# A nanobody against a Bacteroidota DUF1330 protein

The starting design was a nanobody (VHH) of 126 residues, modelled against a helical patch on a DUF1330 domain-containing protein from Bacteroidota.

Target sequence: MIVYYINSYDIEDEAEFEKYPPKVRPLLEKYGAEVLASDTNALPVEGTARKMNAIIKFPSLEAALQCYNDPEYAAIKEIRHRSVKNCTMVLVKAFEKEL

Starting design: QVQLQESGGGLVAAGGSLRLSCAASGNISSIISIGWYRQAPGKERELVASIFSFGEIDYADSVKGRFTISRDNAKNTVYLAMASLKPEDTAVYYCAAFALPPRGPGSPDRELKLYWGQGTQVTVSS

Computed backbone of the complex, before any changes:
Amino acid sequence: MIVYYINSYDIEDEAEFEKYPPKVRPLLEKYGAEVLASDTNALPVEGTARKMNAIIKFPSLEAALQCYNDPEYAAIKEIRHRSVKNCTMVLVKAFEKEL
Amino acid sequence: QVQLQESGGGLVAAGGSLRLSCAASGNISSIISIGWYRQAPGKERELVASIFSFGEIDYADSVKGRFTISRDNAKNTVYLAMASLKPEDTAVYYCAAFALPPRGPGSPDRELKLYWGQGTQVTVSS
């Protein structure tokens, strides 16, 4: 079952945050993930929007959960924790639409 | 905190059956999934089967049709029924849980945690 991470946050320390994407990319590849969107200047439409929004496709719920808890991610995750605020990460299921 | 205790491992002849048990304790209301992983000597730990709180079940291709994962919520226990066992199934089997525990004092936000049991040996003789 295909799932997506819907990740939203505000970047407070841009210089520190710049270290994060190149470190996380190899880990995403390890789990078969595909970044569908990564936008640091998202257009707000309604409500209190965050500027950084990402959509990351995973081949399964197990892969998505294992990626987050991979020991290699522990140090990488701390870069995000100290450089952003208002972070939410949710996993959503792909529609099981037949063609 | 979540604690997991495996039991039910042992020596069995090829073609035989075993049932593993994983009893969960501690902050069990925070558990999202419980699964079984295995590690043979010289190999990486791999998923065998998992069951999610919302009812979804995943199996590794190598065990489909032979292994069945189930849950007894009254006992907070997850079972792995293993049938038609092969020498290739020989490994240490670990129970693992993904959980989203409540924030502790001074913690900024909830985040997903992975908890492991100590493992139980399964040996399938030729």

Numbering runs sequentially along each chain, not by an antibody scheme. All structures and effects on binding here are a prediction model's estimates, presumably sensible but never measured.

The binder's framework residues Y37 and L47 lay against target E62, with Y37 hydrogen bonding to target E62 and Q66. In CDR2, F52 covered target L61 and L65. In CDR3, F98 rested on target L65, Q66 and N69, and L112 on target L65 and Y68. Binder E111 touched target Y68 and formed a salt bridge with K77, while binder L114 met target N69 through packing and a backbone hydrogen bond.

## CDR3 and the patch around target L65

Trial 1, F52G/F54L/F98L, was disfavored by the calculation relative to the start. The variant could not be placed reliably on the target. Binder F54 had made no steady contact, but F52 and F98 had both covered target L65, so losing those two rings plausibly cost hydrophobic packing.

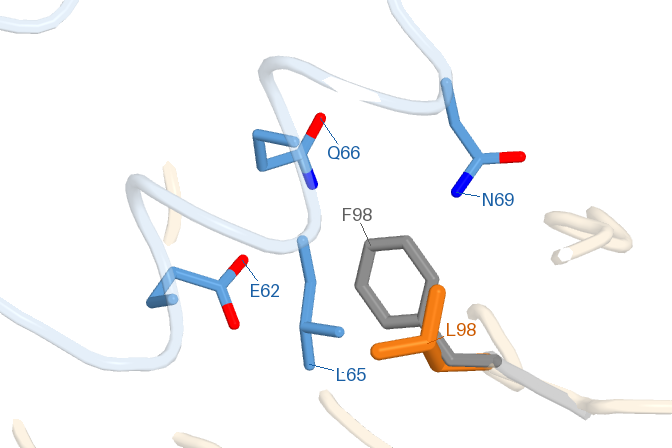
F98L laid onto the earlier pose near target E62, L65, Q66 and N69, with the old side chain gray, the new one orange and target residues blue. These views use one predicted model apiece and draw its polar contacts as dashes; the text goes by what most predictions agree on, which may be fewer bonds.

Trial 2 introduced F98W/E111R and was also disfavored. No dependable pose emerged. Tryptophan may have been too bulky against the helix, or arginine may have been repelled by target K77, the former partner of binder E111.

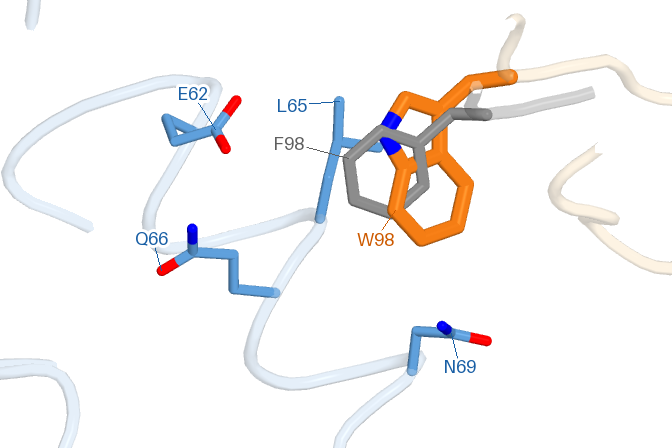
F98W beside target E62, L65, Q66 and N69.

In trial 3, the calculation was indifferent to E111V/L114Q, and the starting design was kept. Binder V111 still touched target Y68 but lost the salt bridge, while Q114 hydrogen bonded to target N69 without leucine's packing. Either the salt bridge mattered little or the two mutations offset each other.

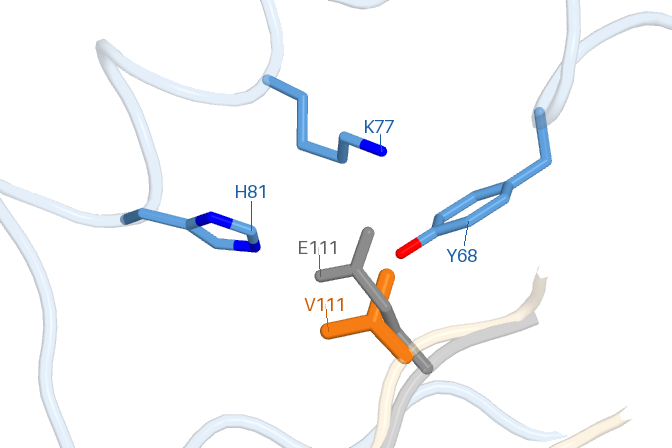
E111V with target Y68, K77 and H81.

The calculation disfavored trial 4, F98L/L112I/L114Y. These binder positions had together covered the target helix from L65 to N69, and the variant had no clear placement. All three replacements can pack against nonpolar surfaces, which suggests that shape mattered too.

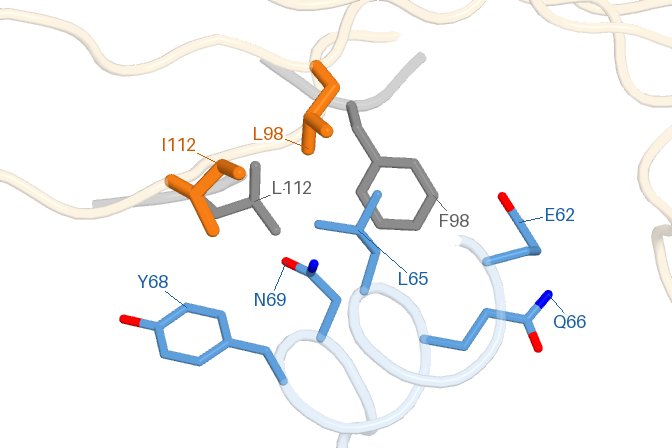
L112I and F98L near target L65, Q66, Y68 and N69.

Trial 5, E56M/E111T/L112S, was disfavored as well, and its pose was uncertain. Binder E56 had only grazed target M1. The more evident sacrifices were the charge facing target K77 and the leucine on target L65 and Y68, whose packing a small polar serine would hardly reproduce.

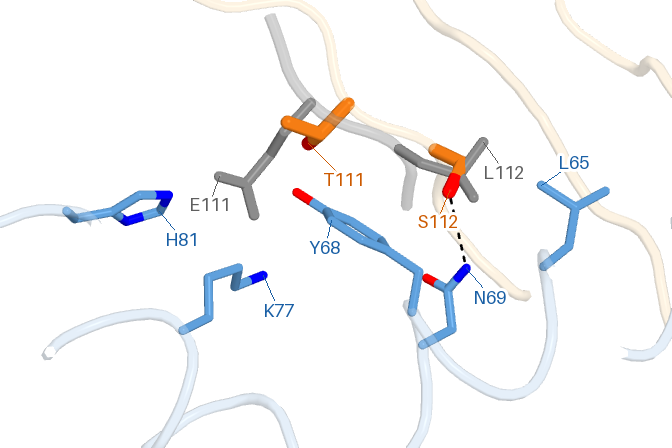
L112S and E111T near target L65, Y68 and K77.

L112Y/L114F, in trial 6, was disfavored by the calculation. The two binder leucines had fitted against target L65, Y68 and N69. Rigid aromatic rings may have crowded that stretch, although there was no trustworthy pose to confirm it.

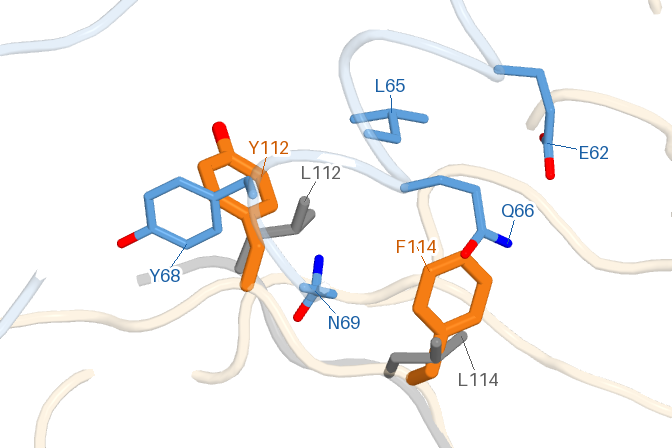
L112Y and L114F overlaid on the earlier pose, by target L65, Y68 and N69.

Trial 7 combined S50D/F98T/L112Y and came out disfavored, again without a settled pose. Binder S50 had no steady contact to lose. The other mutations shrank one side chain on target L65 and enlarged another, possibly spoiling the fit around it.

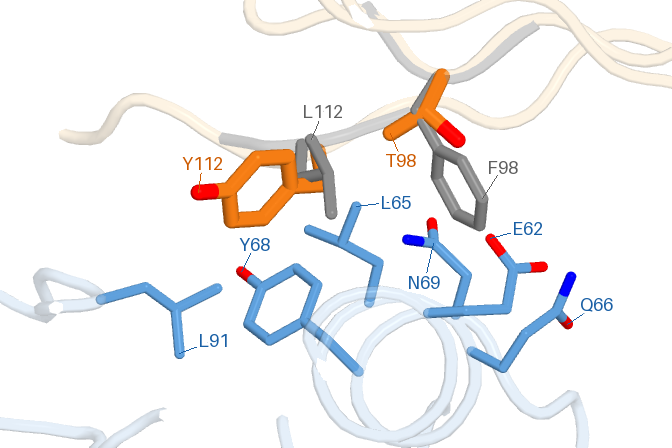
F98T and L112Y overlaid on the earlier pose, by target L65, Q66, Y68 and N69.

For trial 8, F52R/E111L, the calculation again favored the starting design. The variant's placement was unresolved. It put a charge where binder F52 had covered target L61 and L65, probably a poor match for two leucines, and removed the acid that paired with target K77.

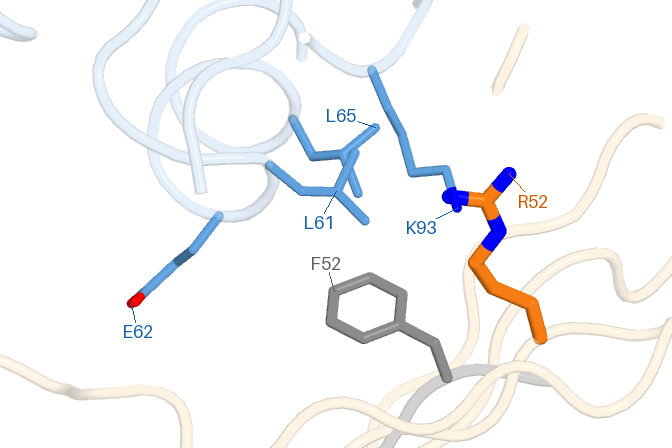
F52R among target L61, E62, L65 and K93.

Trial 9, F98L/E111N, was disfavored and yielded no reliable pose. The binder gave up both its ring on target L65, Q66 and N69 and its charge opposite target K77. Every variant containing F98L had fared worse, though none tested it alone.

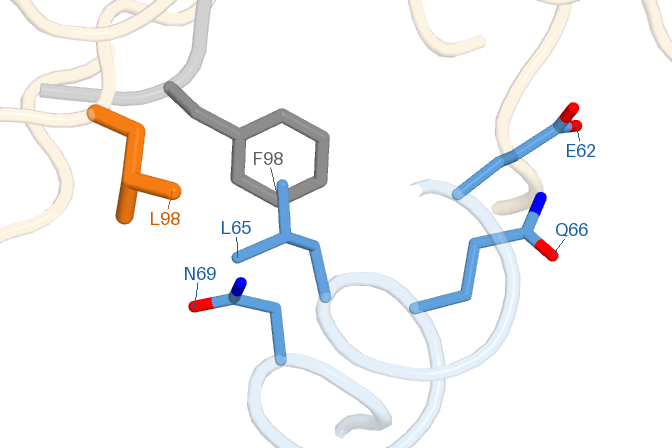
F98L facing target E62, L65, Q66 and N69.

## CDR2 and the surroundings of target E62 and K93

Trial 10, E56D/D58E/L112V, was favored by the calculation and became the best design so far. The shorter binder D56 packed against target M1 and formed a salt bridge with K93. The longer E58 reached target S60 and hydrogen bonded to the backbone of L61 and E62, despite approaching E62's negative charge. Backbone amides at the start of a helix often welcome a carboxylate, which may explain the fit. Binder V112 retained leucine's packing partners and added a backbone hydrogen bond to target N69, and binder E111 gained a hydrogen bond to target Y68. Any of the three mutations could have contributed.

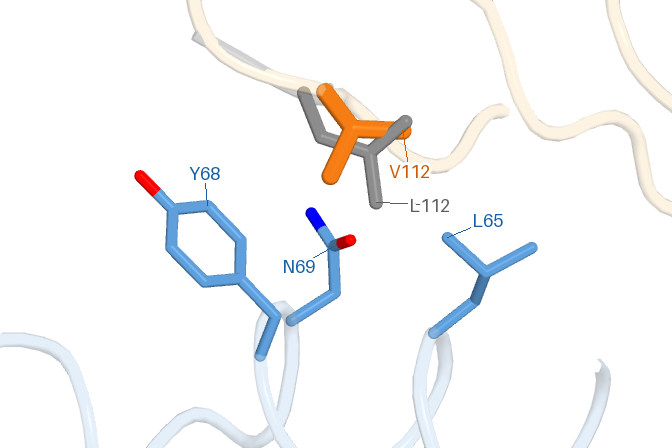
L112V against target L65, Y68 and N69.

Built on that design, trial 11 made D56F/V112P and was strongly disfavored. No convincing pose remained. Phenylalanine could not pair with the charge of target K93, and proline, which restricts the backbone and lacks an amide hydrogen, may have disrupted the bond to target N69.

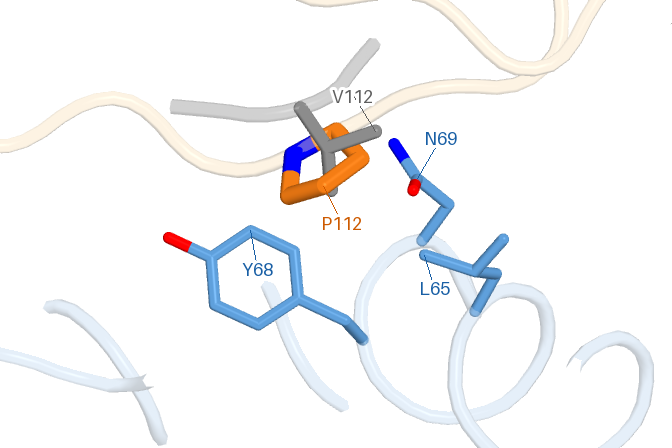
V112P overlaid on the earlier pose, by target L65, Y68 and N69.

The calculation also strongly disfavored trial 12, I57K/F98R/D109E, and could not place it with confidence. Of the three binder residues, only F98 had steadily touched the target. The contacts could not reveal whether its replacement or indirect effects of the other mutations were responsible.

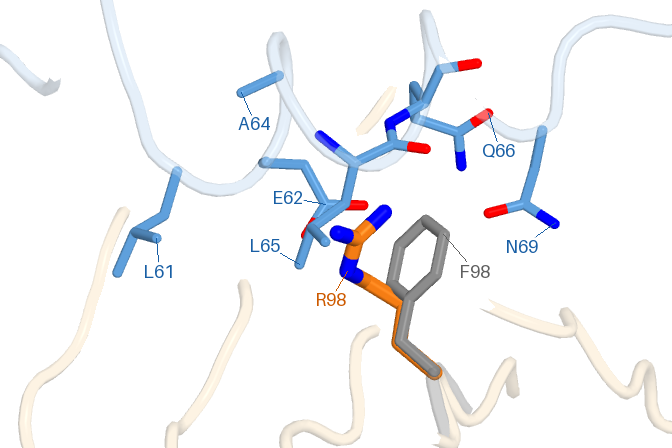
F98R overlaid on the earlier pose, by target E62, L65, Q66 and N69.

Trial 13, F54Q/F98R, was favored, and both mutations were carried forward. Binder R98 still lay on target L65, while forming a salt bridge with E62 and a hydrogen bond to N69. Arginine's long stem and charged tip seemed suited to this mixed surface. Binder Q54 only brushed target L61.

Elsewhere, binder S50 and F52 gained packing on target E62, D56 reached target L61, and E58 no longer sat close to target E62's charge. Binder Y37 lost its bond to target Q66, and V112 its contact with target L65. Since F98R also appeared in trial 12, the accompanying mutations probably separated the two outcomes.

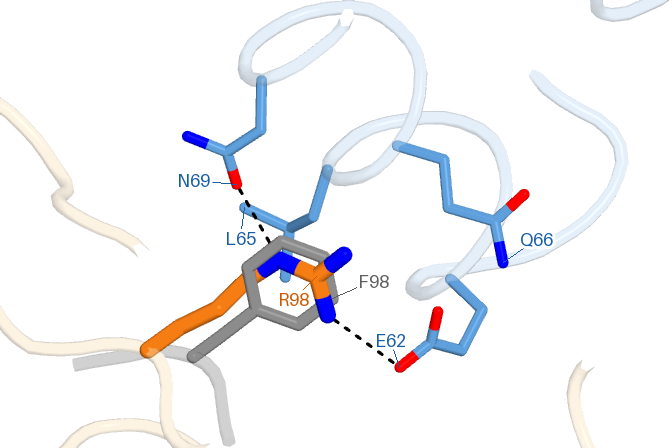
F98R with target E62, L65, Q66 and N69.

In trial 14, I28S/E58V/R98F was heavily disfavored against the best design so far. The restored binder F98 recovered its original contacts but gave up the salt bridge to target E62. V58 lost glutamate's hold on the start of the target helix, and binder S50 lost contact with target E62. Regained hydrogen bonds to target Q66 and N69 apparently did not compensate. Binder position 28 stayed off the interface.

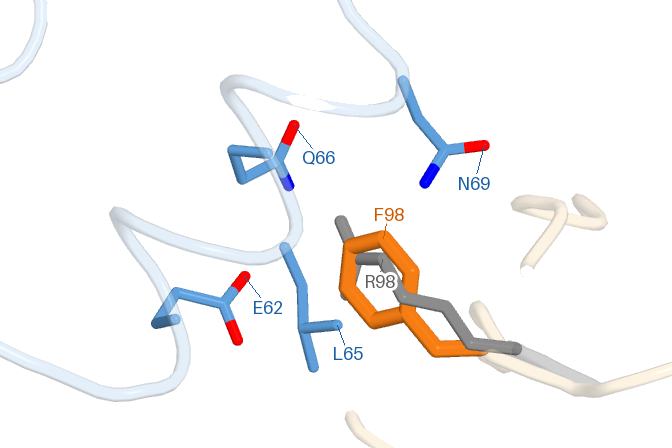
R98F beside target E62, L65, Q66 and N69.

Trial 15 made S50N/Q54R, which the calculation disfavored. Binder N50 preserved the hydrogen bond to target E62, and packing on that residue shifted from binder F52 to Y37. R54 brought a positive charge close to target K93, making repulsion a plausible cause.

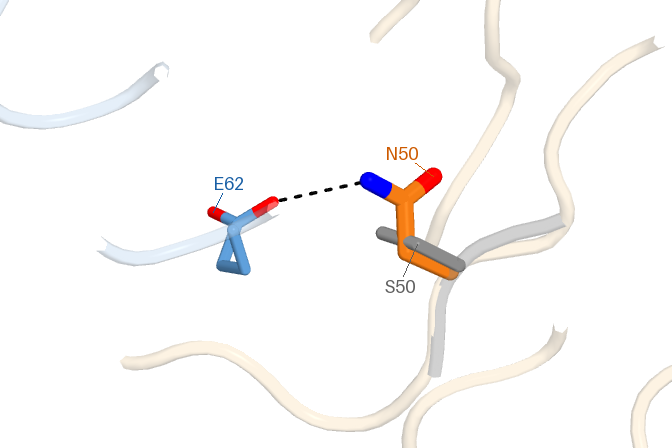
S50N next to target E62.

## The interface rim and the CDR3 contacts

I34T/P101E, in trial 16, was favored by the calculation and became the best design so far. Neither binder position steadily touched the target before or after. Binder R103, however, gained packing and a hydrogen bond with target H81, while S50 lost its packing on target E62 and E111 its hydrogen bond to target Y68. The benefit was presumably indirect, perhaps through a change in the shape of CDR3.

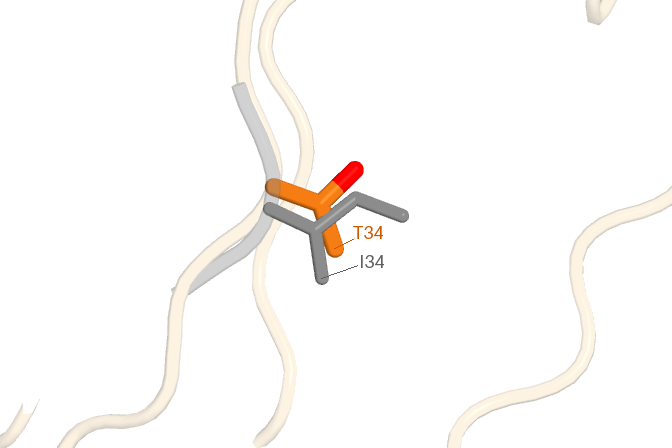
I34T, with no target residue near enough to be drawn.

Trial 17, D56L/L114S, was disfavored by a wide margin. Binder L56 still touched target M1 and L61 but lost both the packing and the salt bridge with K93. S114 scarcely reached target N69, where leucine had rested. Either loss, or both, could have accounted for the drop.

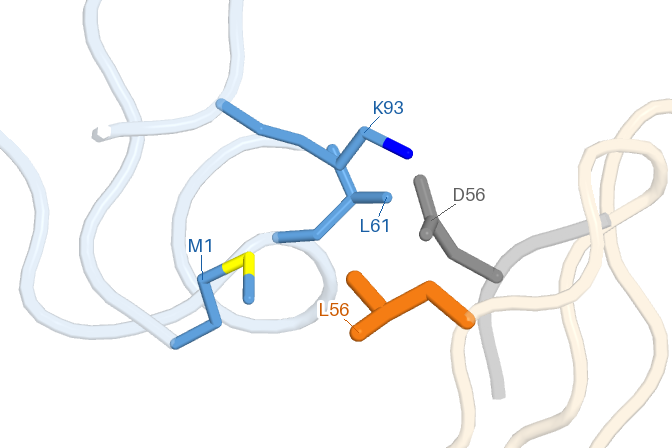
D56L among target M1, L61 and K93.

Trial 18 introduced S50H/R98E/V112A and was strongly disfavored, leaving no credible pose. Reversing the charge at binder position 98 probably set an acid against target E62. Histidine may also have crowded the space where S50 bonded to that residue, and alanine offered less surface to target Y68.

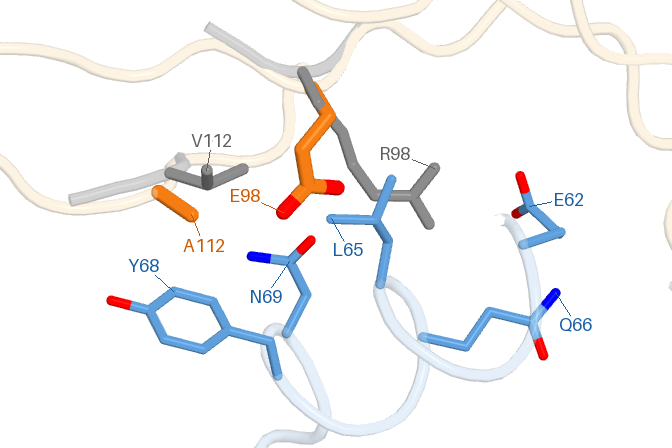
R98E and V112A overlaid on the earlier pose, by target E62, L65, Y68 and N69.

## The whole interface

The best design overall came from trial 16 and carried I34T/F54Q/E56D/D58E/F98R/P101E/L112V. The calculation strongly favored it over the start, and its interface was predicted with confidence.

Final design: QVQLQESGGGLVAAGGSLRLSCAASGNISSIISTGWYRQAPGKERELVASIFSQGDIEYADSVKGRFTISRDNAKNTVYLAMASLKPEDTAVYYCAARALEPRGPGSPDREVKLYWGQGTQVTVSS

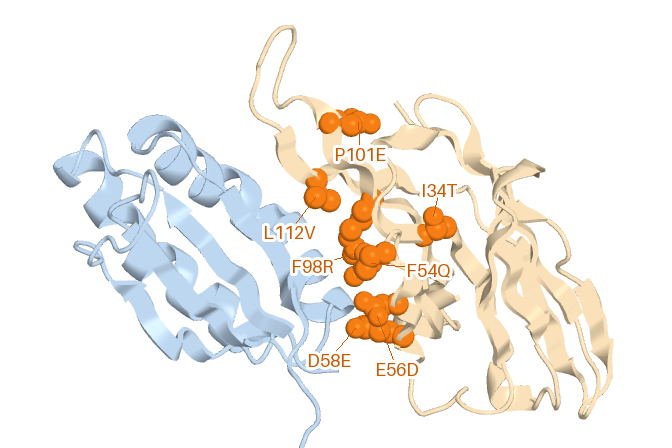
The final complex, with the target pale blue, the binder pale orange and side chains that differ from the start as orange spheres.

The predictions favored a binder that covered target L61 and L65 with nonpolar surface and supplied polar partners around them. Binder F52 provided an aromatic cover, while arginine at 98 combined packing with bonds to target E62 and N69. Binder Y37, L47 and a small hydrogen bonding residue at 50 surrounded target E62. In CDR2, the preferred arrangement was a short acid at 56 for target K93 and a longer one at 58 for the helix backbone. In CDR3, it was aliphatic side chains at 112 and 114 for target Y68 and N69, with R103 reaching target H81. The salt bridge from binder E111 to target K77 appeared more negotiable.

The predictions argued against glycine or arginine at binder position 52, a positive charge at 54, hydrophobic replacements at 56 or 58, leucine or an acid at 98, and aromatic, very small or proline residues at 112. Every trial changed several residues together, so each of these preferences remains an inference from combinations.